How does a small protein grip a surface where a β-strand lies beside a helix, and oily side chains sit among lysines and arginines? It has to satisfy backbone hydrogen bonds, cover nonpolar patches and accommodate charges all at once. That was the problem posed to a 91-residue minibinder by a PTS EIIA type-2 domain-containing protein from Bacteria candidate phyla. All structures and binding effects here were computed, and none was measured.

Target sequence: MNESGTDKIEIVVKKLGDESLDDSFRKILKEKFFDERYIEQKIKNLFNDQFLLQPFLFDDSVFFKDEQKENNEIIVFIGFSEKGIILNDNDNVKFLFIILFSPDLKNKYLELLGYLKRLLSSKNFKQRILSSKDEMEIKETFVKELKDLEI

Starting binder: MELYSKKISDNEIEVLVRAEEKYFFLNRAKKVNGEWKILMTKDISKEEFEEKKKKFKKVPEELRKELEKLFEEGDLVDIIISAIKFEKLNQ

Here is the predicted structure of the unmutated complex.
């Protein structure tokens, strides 16, 4: 029986205000994880000069990734801030992505990243997100668009 | 892959990358404990690449080899592969 790609991709959405990047990460990760030590370890690894996670910036979006234990899952955390999140002196983003994936799913992760970049380059898509009433509407919009990644 | 760099400080540089004809990136790299690390990769337009290139220098051969290894071990090659996969899926 073929596994459904949608069943392996979980989407978690959180609206953000003007929190710091650290607080934004914490706020988003708490939507799925309850172990505070696990969350803090992820945040520390993000800002450790020796092993800094490499952010990828595209337009008004930033992507962070981290490989996790093999469990055949991809979890896409999506933070959206109308006010923006300041990353550094020159970069301010409205979308914060944290993508956790099993190494076995790297090819699907790369396809997902491509789809996300396409969506985020579309002014129509971004307007749909801006006019959404709540986090659930934002999540449904992403889920709908990412279902085409199946197959 | 075309590589150009500009020194920011004693241990930090910016690196412009052109991959094939249509993928352009700006990277920041920092030397930590004698090793280069990528701090950030940003997707940029061709127009921004050409404008910034005017103030950058072609990367010397020794640095080029280090940077190519760093990009292959890091995320840049993955980002390029992702873009290529997306183009094929969106036909």
């Amino acid at each position: 029986m073929n596994e459904s790609g949608t069943d392996k991709i979980e989407i978690v959405v959180k609206k953000l205000g003007d929190e710091s990047l650290d607080d934004s990460f914490r706020k988003i990760l708490k939507e799925k994880f309850f172990d505070e030590r696990y969350i803090e370890q992820k945040i520390k690894n993000l800002f450790n000069d020796q092993f800094l996670l490499q952010p990828f910036l595209f337009d008004d979006s930033v992507f962070f990734k981290d490989e996790q234990k093999e469990n055949n899952e991809i979890i896409v955390f999506i933070g959206f801030s109308e006010k923006g999140i300041i990353l550094n002196d020159n970069d301010n983003v409205k979308f914060l992505f944290i993508i956790l994936f099993s190494p076995d799913l790297k090819n699907k992760y790369l396809e997902l990243l491509g789809y996300l970049k396409r969506l985020l380059s579309s002014k129509n898509f971004k307007q749909r997100i801006l006019s959404s009433k709540d986090e659930m509407e934002i999540k449904e919009t992403f889920v709908k668009e990412l279902k085409d990644l199946e197959i | 892959m075309e590589l150009y760099s500009k020194k920011i400080s004693d241990n930090e540089i910016e690196v412009l990358v052109r991959a094939e004809e249509k993928y352009f990136f700006l990277n920041r790299a920092k030397k930590v404990n004698g090793e280069w690390k990528i701090l950030m990769t940003k997707d940029i337009s061709k127009e921004e690449f050409e404008e910034k290139k005017k103030k950058f220098k072609k990367v010397p051969e020794e640095l080029r080899k280090e940077l190519e290894k760093l990009f292959e071990e890091g995320d840049l090659v993955d980002i390029i592969i992702s873009a290529i996969k997306f183009e094929k899926l969106n036909q």

At the start, the binder's fourth strand paired with the target's backbone at Pro55 and Leu57, while its third helix lay against the target's Leu110, Gly114 and Tyr115. Each candidate was made by mutating the running best binder.

Carrying D43P, the predicted complex appeared far less stable than the starting one. Asp43, in the binder's fourth strand, had made a backbone hydrogen bond with the target's Leu57, rested on Phe56 and Phe58, and formed a salt bridge with Lys117. The mutant could not be placed reliably. Proline has no backbone NH and fits strands poorly, so it probably disrupted the pairing.

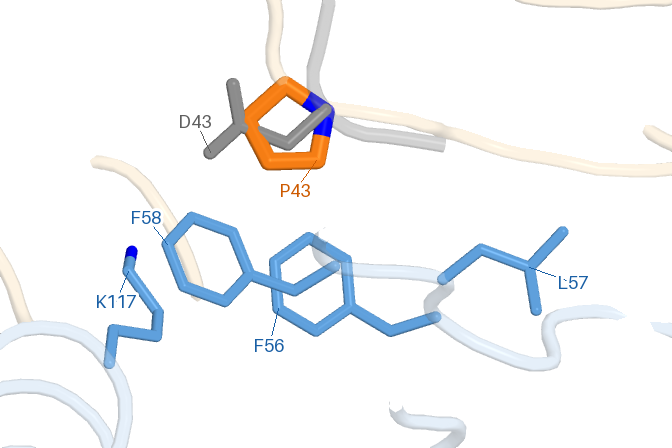
D43P beside the target's Phe56, Leu57, Phe58 and Lys117, with the old side chain in gray, the new one in orange and target residues in blue. Each close-up shows one of several predicted models, with close polar atoms joined by dashes; only those that persist from model to model count as bonds in the text.

D43Q outperformed the running best in predicted binding and replaced it. Glutamine kept the backbone bond and both phenylalanine contacts, trading the salt bridge to the target's Lys117 for a hydrogen bond. A longer, neutral side chain may be easier to bury beside aromatic rings while still reaching the lysine.

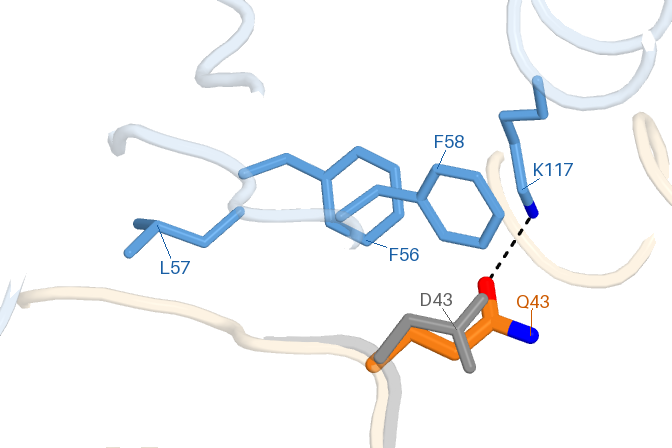
D43Q with the target's Phe56, Leu57, Phe58 and Lys117.

Modeling suggested that, upon Q43N/D78G/A83L/K85G, the binder lost much of its affinity. No dependable pose emerged, leaving the cause uncertain. The mutations shortened Gln43, removed Asp78's salt bridge to the target's Lys106, enlarged Ala83 near the target's Lys117, and put two glycines into the binder's third helix, which could have loosened it.

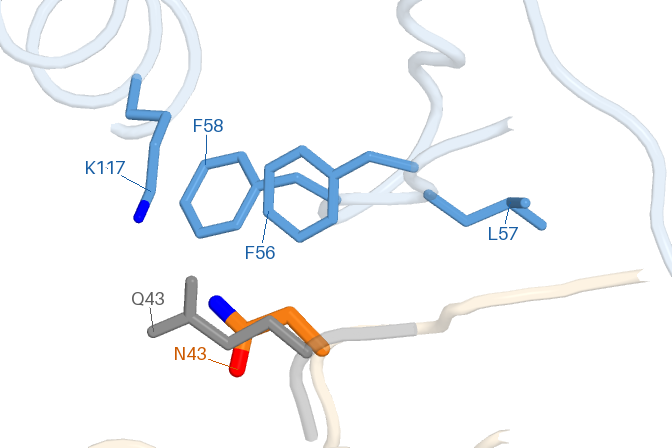
Q43N, laid onto the earlier design's pose, with the target's Phe56, Leu57, Phe58 and Lys117.

With the running best as the baseline, V32A/K37R/D78Q/N90Q sharply lowered predicted affinity. Again the binder's placement was uncertain. Its Lys37 had leaned on the target's Phe51 and its Asp78 had paired with Lys106, whereas Val32 and Asn90 had made little or no contact. No single mutation could be blamed.

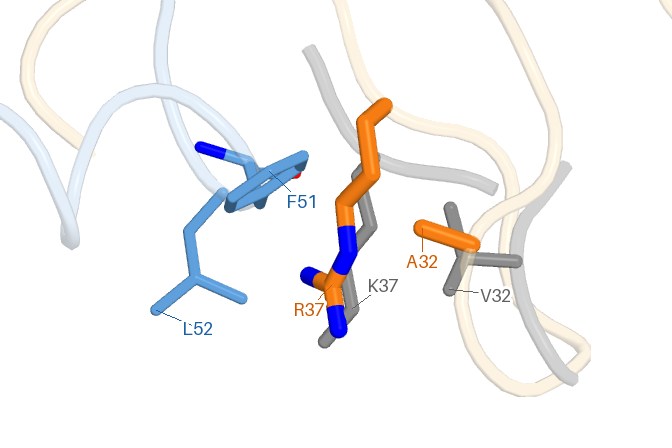
K37R and V32A with the target's Phe51 and Leu52.

As far as predicted binding went, K42Q/D78A/K85R was strongly detrimental. The binder's Gln42 and Ala78 still touched the target's Leu57 and Leu110, respectively, but the salt bridges to Asp91 and Lys106 were gone, and Arg85 found no lasting partner. Losing both charge pairs plausibly outweighed a little new packing elsewhere.

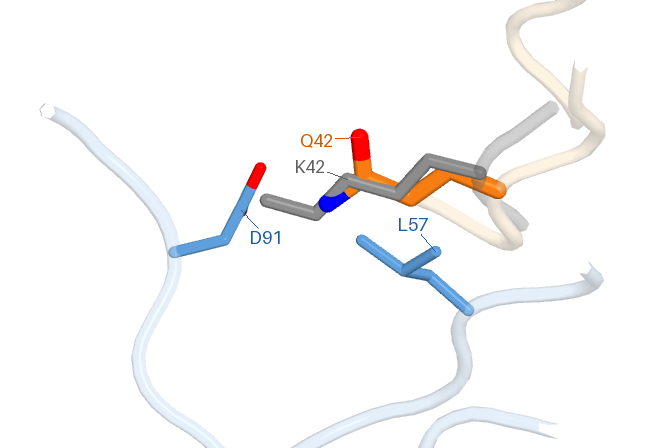
K42Q with the target's Leu57 and Asp91.

With T41V/D75Y/K85Y, the modeled complex appeared much less stable than the running best. Val41 preserved the strand pairing. In the binder's loop, Tyr75 exchanged a salt bridge with the target's Lys65 for a bond to its backbone and packing on Gln54, Phe56 and Lys65, while Tyr85 met Glu111. However, the binder's Ser82 lost its hydrogen bonds to the target helix, hinting that the added bulk disturbed the fit.

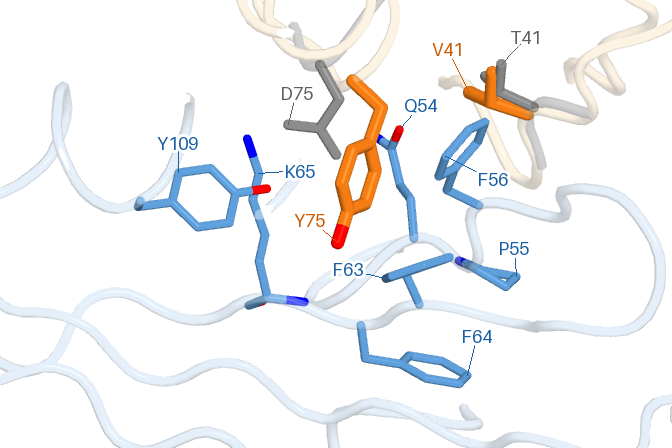
D75Y and T41V with the target's Gln54, Pro55, Phe56 and Lys65.

K37Y/G74R/D75E/D78N fell far short of the running best in the predictions. The binder's Arg74 reached the target's Gln54, and Glu75 kept the Lys65 salt bridge while adding a hydrogen bond to Tyr109. Those gains apparently failed to offset Tyr37 losing touch with the target's Phe51 and Asn78 giving up the charge pair with Lys106.

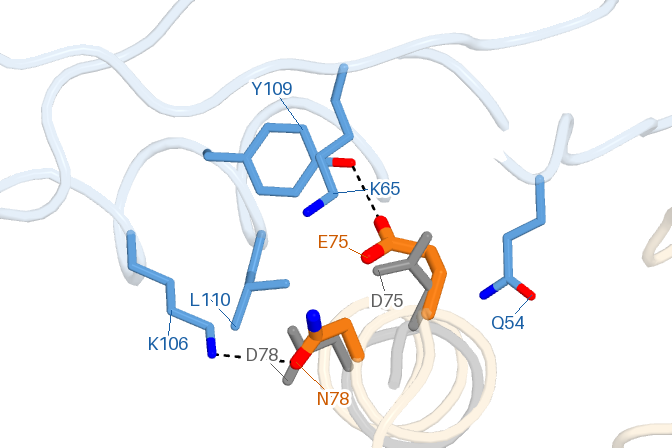
D75E and D78N with the target's Gln54, Lys65, Lys106, Tyr109 and Leu110.

Upon L76W, the modeled binder lost affinity. Leu76, at the start of its third helix, had made no consistent target contact, and tryptophan only grazed the target's Gln54. Meanwhile the binder's Lys37 left Phe51 and its Ser82 left Leu110. In these surroundings, the large ring seemed to unsettle the interface without finding a seat.

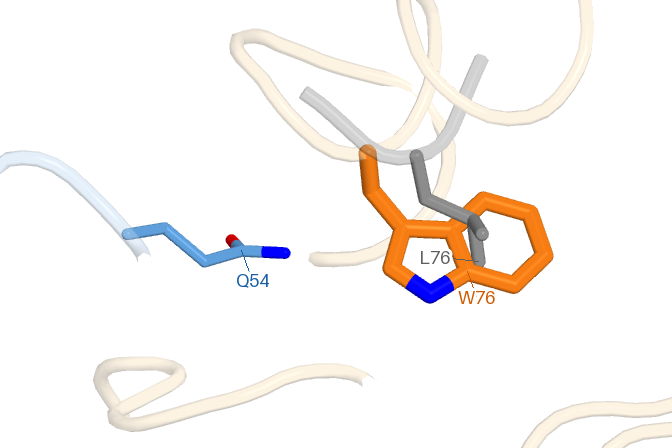
L76W with the target's Gln54.

Relative to the running best, L39W/D78E/S82W greatly reduced predicted affinity. The binder's Trp39 picked up the target's Leu52, and Glu78 held Lys106 but let go of Leu110. Trp82 lay across the target's Leu110, Glu111 and Gly114, without serine's hydrogen bonds to that backbone. It may have been too bulky for so close an approach between helices.

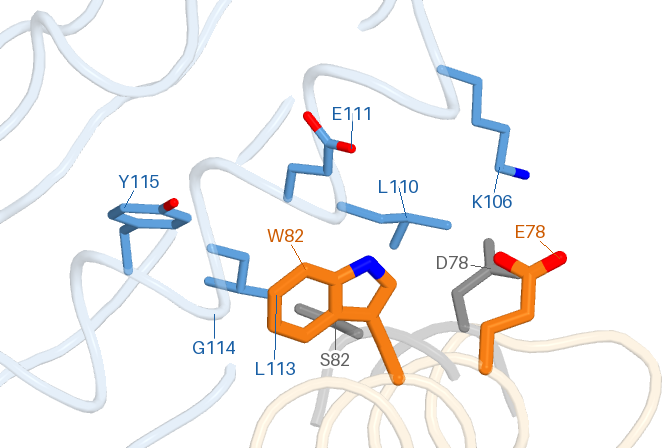
S82W and D78E with the target's Lys106, Leu110, Glu111 and Gly114.

For computed binding, D78Q/A83P/K85R/F86T was highly detrimental. The pose shifted, Gln78 and Pro83 made no stable target contacts, and Arg85 only brushed the target's Glu111. Thr86 offered a hydrogen bond to the target's Arg118 in place of phenylalanine's packing on Gly114, Tyr115 and Arg118. A proline in mid-helix probably added distortion to those losses.

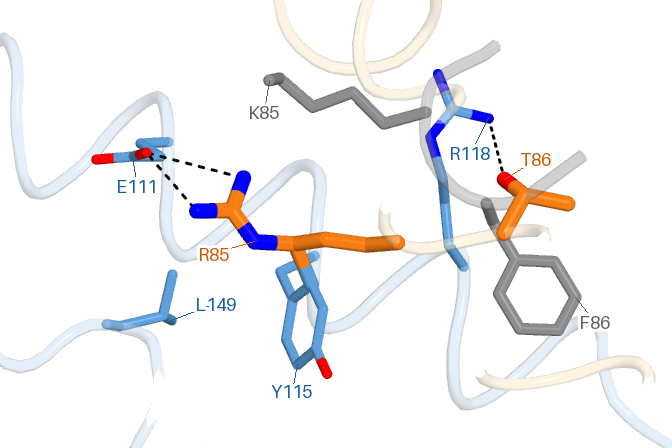
F86T and K85R, with the old binder laid onto the new pose, beside the target's Glu111, Tyr115 and Arg118.

Carrying G74S/L76W/I79D/E87D, the predicted complex appeared more stable, and this candidate became the running best. The pose shifted, and the binder's Trp76 now nestled among the target's Gln54, Phe56, Phe63, Phe64, Lys65 and Leu113, hydrogen bonding to the Gln54 backbone. Where Ile79 had touched the target's Phe56, Asp79 paired with Lys65 and Lys106 and hydrogen bonded to Tyr109. Ser74 bonded to the target's Gln54, and Asp87 gained a salt bridge with Arg118.

The binder's Asp78 salt bridge and Ser82 hydrogen bonds disappeared, so neither was indispensable in this arrangement. Since L76W alone had scored below the running best, the ring apparently needed its companion mutations to settle in, though their individual shares remained unknown.

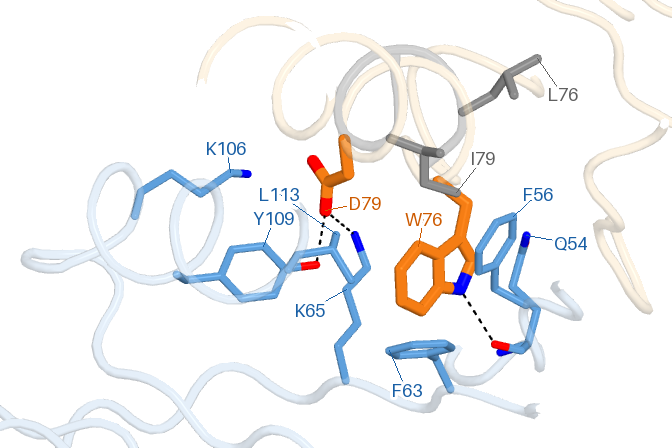
L76W and I79D with the target's Gln54, Phe56, Phe63, Lys65, Lys106, Tyr109 and Leu113.

V32P/K42G/S74G underperformed the running best by a wide predicted margin. Gly42 gave up the salt bridge to the target's Asp91, and Gly74 lost the bond to Gln54. The binder moved, and its Trp76 also parted from Gln54. Pro32 made no target contact, but placing proline and glycine in the binder's strands may have weakened its sheet.

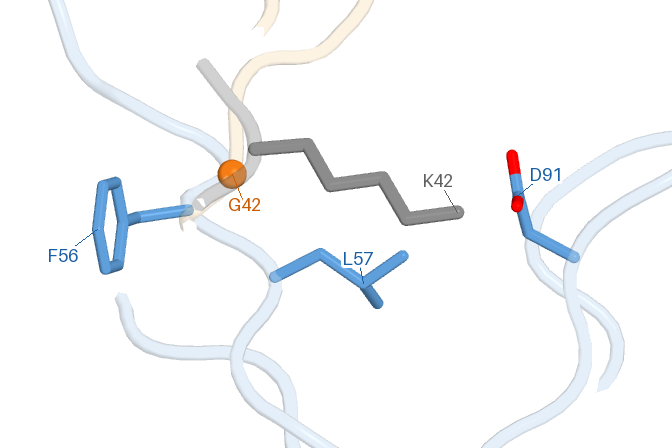
K42G with the target's Phe56, Leu57 and Asp91.

The models suggested that, upon D75G/I80V/F86L, the binder gained affinity, making this the new running best. Asp75 had only skimmed the target's Lys65, whereas Gly75 hydrogen bonded to it through the backbone. Val80 kept the target's Phe56 and Lys117 but lost Leu113, and Leu86 kept Leu110 and Glu111 but lost Asn107. Ser74's bond to the target's Gln54 also lapsed. A more flexible loop and smaller side chains may have eased the fit, but the contacts did not clearly explain the gain.

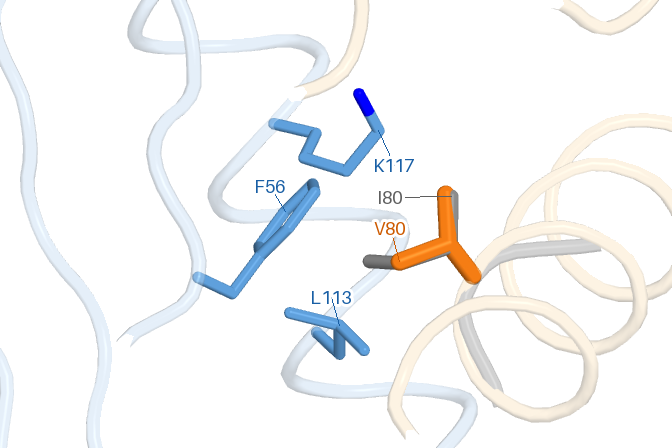
I80V with the target's Phe56, Leu113 and Lys117.

Against that baseline, K37L/S74E/D79I lowered predicted affinity severely. The binder adopted a different pose, with Glu74 pairing with the target's Lys106 and position 37 still out of contact. Ile79 returned to the target's Phe56, abandoning aspartate's network with Lys65, Lys106 and Tyr109. That loss was the likeliest cause, although it was not tested alone.

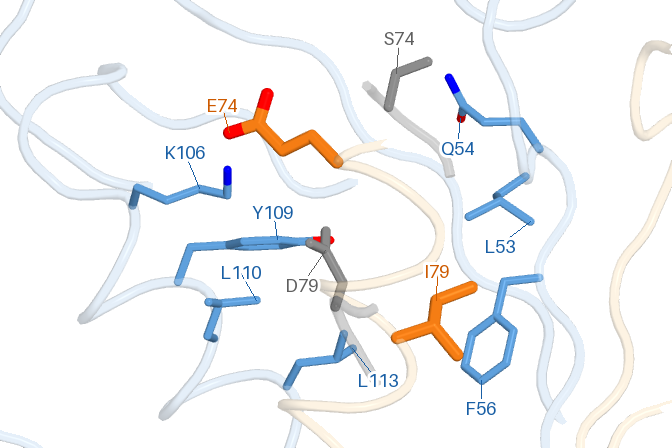
D79I and S74E with the target's Phe56, Lys106, Tyr109 and Leu110.

As far as modeled binding went, I38T/L39R/G75D/V80I was about neutral, so the running best stayed. Thr38 kept its contact with the target's Gln54, Arg39 settled on Phe51, and Ile80 regained Leu113, while Asp75 lost the backbone bond to Lys65. Small gains and losses may have canceled.

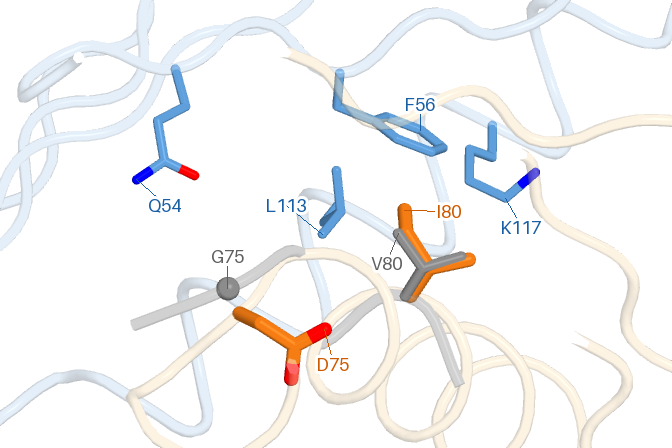
V80I and G75D with the target's Gln54, Phe56, Leu113 and Lys117.

The best design overall therefore carried D43Q/G74S/D75G/L76W/I79D/I80V/F86L/E87D. Its predicted binding was far better than the starting binder's, and its interface was modeled with confidence.

Final binder: MELYSKKISDNEIEVLVRAEEKYFFLNRAKKVNGEWKILMTKQISKEEFEEKKKKFKKVPEELRKELEKLFEESGWVDDVISAIKLDKLNQ

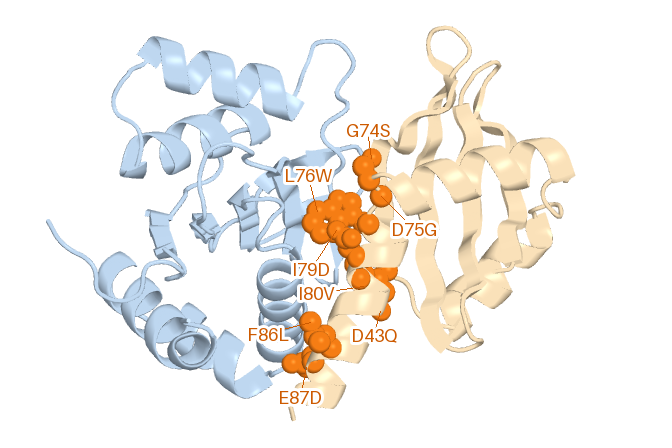
The whole final complex, with the target in pale blue, the binder in pale orange and side chains that differ from the start as orange spheres.

For this target, the predictions favored an intact strand at binder positions 41 to 43, paired with the target's Pro55 and Leu57. On that strand they favored a lysine at 42 facing the target's Asp91 and a glutamine at 43 reaching Lys117, the only gain traced to a single mutation. On the binder's helix, they favored tryptophan at 76 against the target's Phe56, Phe63 and Phe64, in combination with aspartate at 79 between Lys65 and Lys106 and aspartate at 87 facing Arg118. Small or medium side chains at 80, 82, 83 and 86 completed the packing against the target, with glycine at 75 in the preceding loop.

The predictions argued against proline in the pairing strand and against adding Trp76 on its own. More tentatively, since these changes came in groups, they disfavored glycine or proline within the binder's strands and helix, a bulky residue at 82, and removing the charge at 42 or, once the tryptophan was seated, at 79.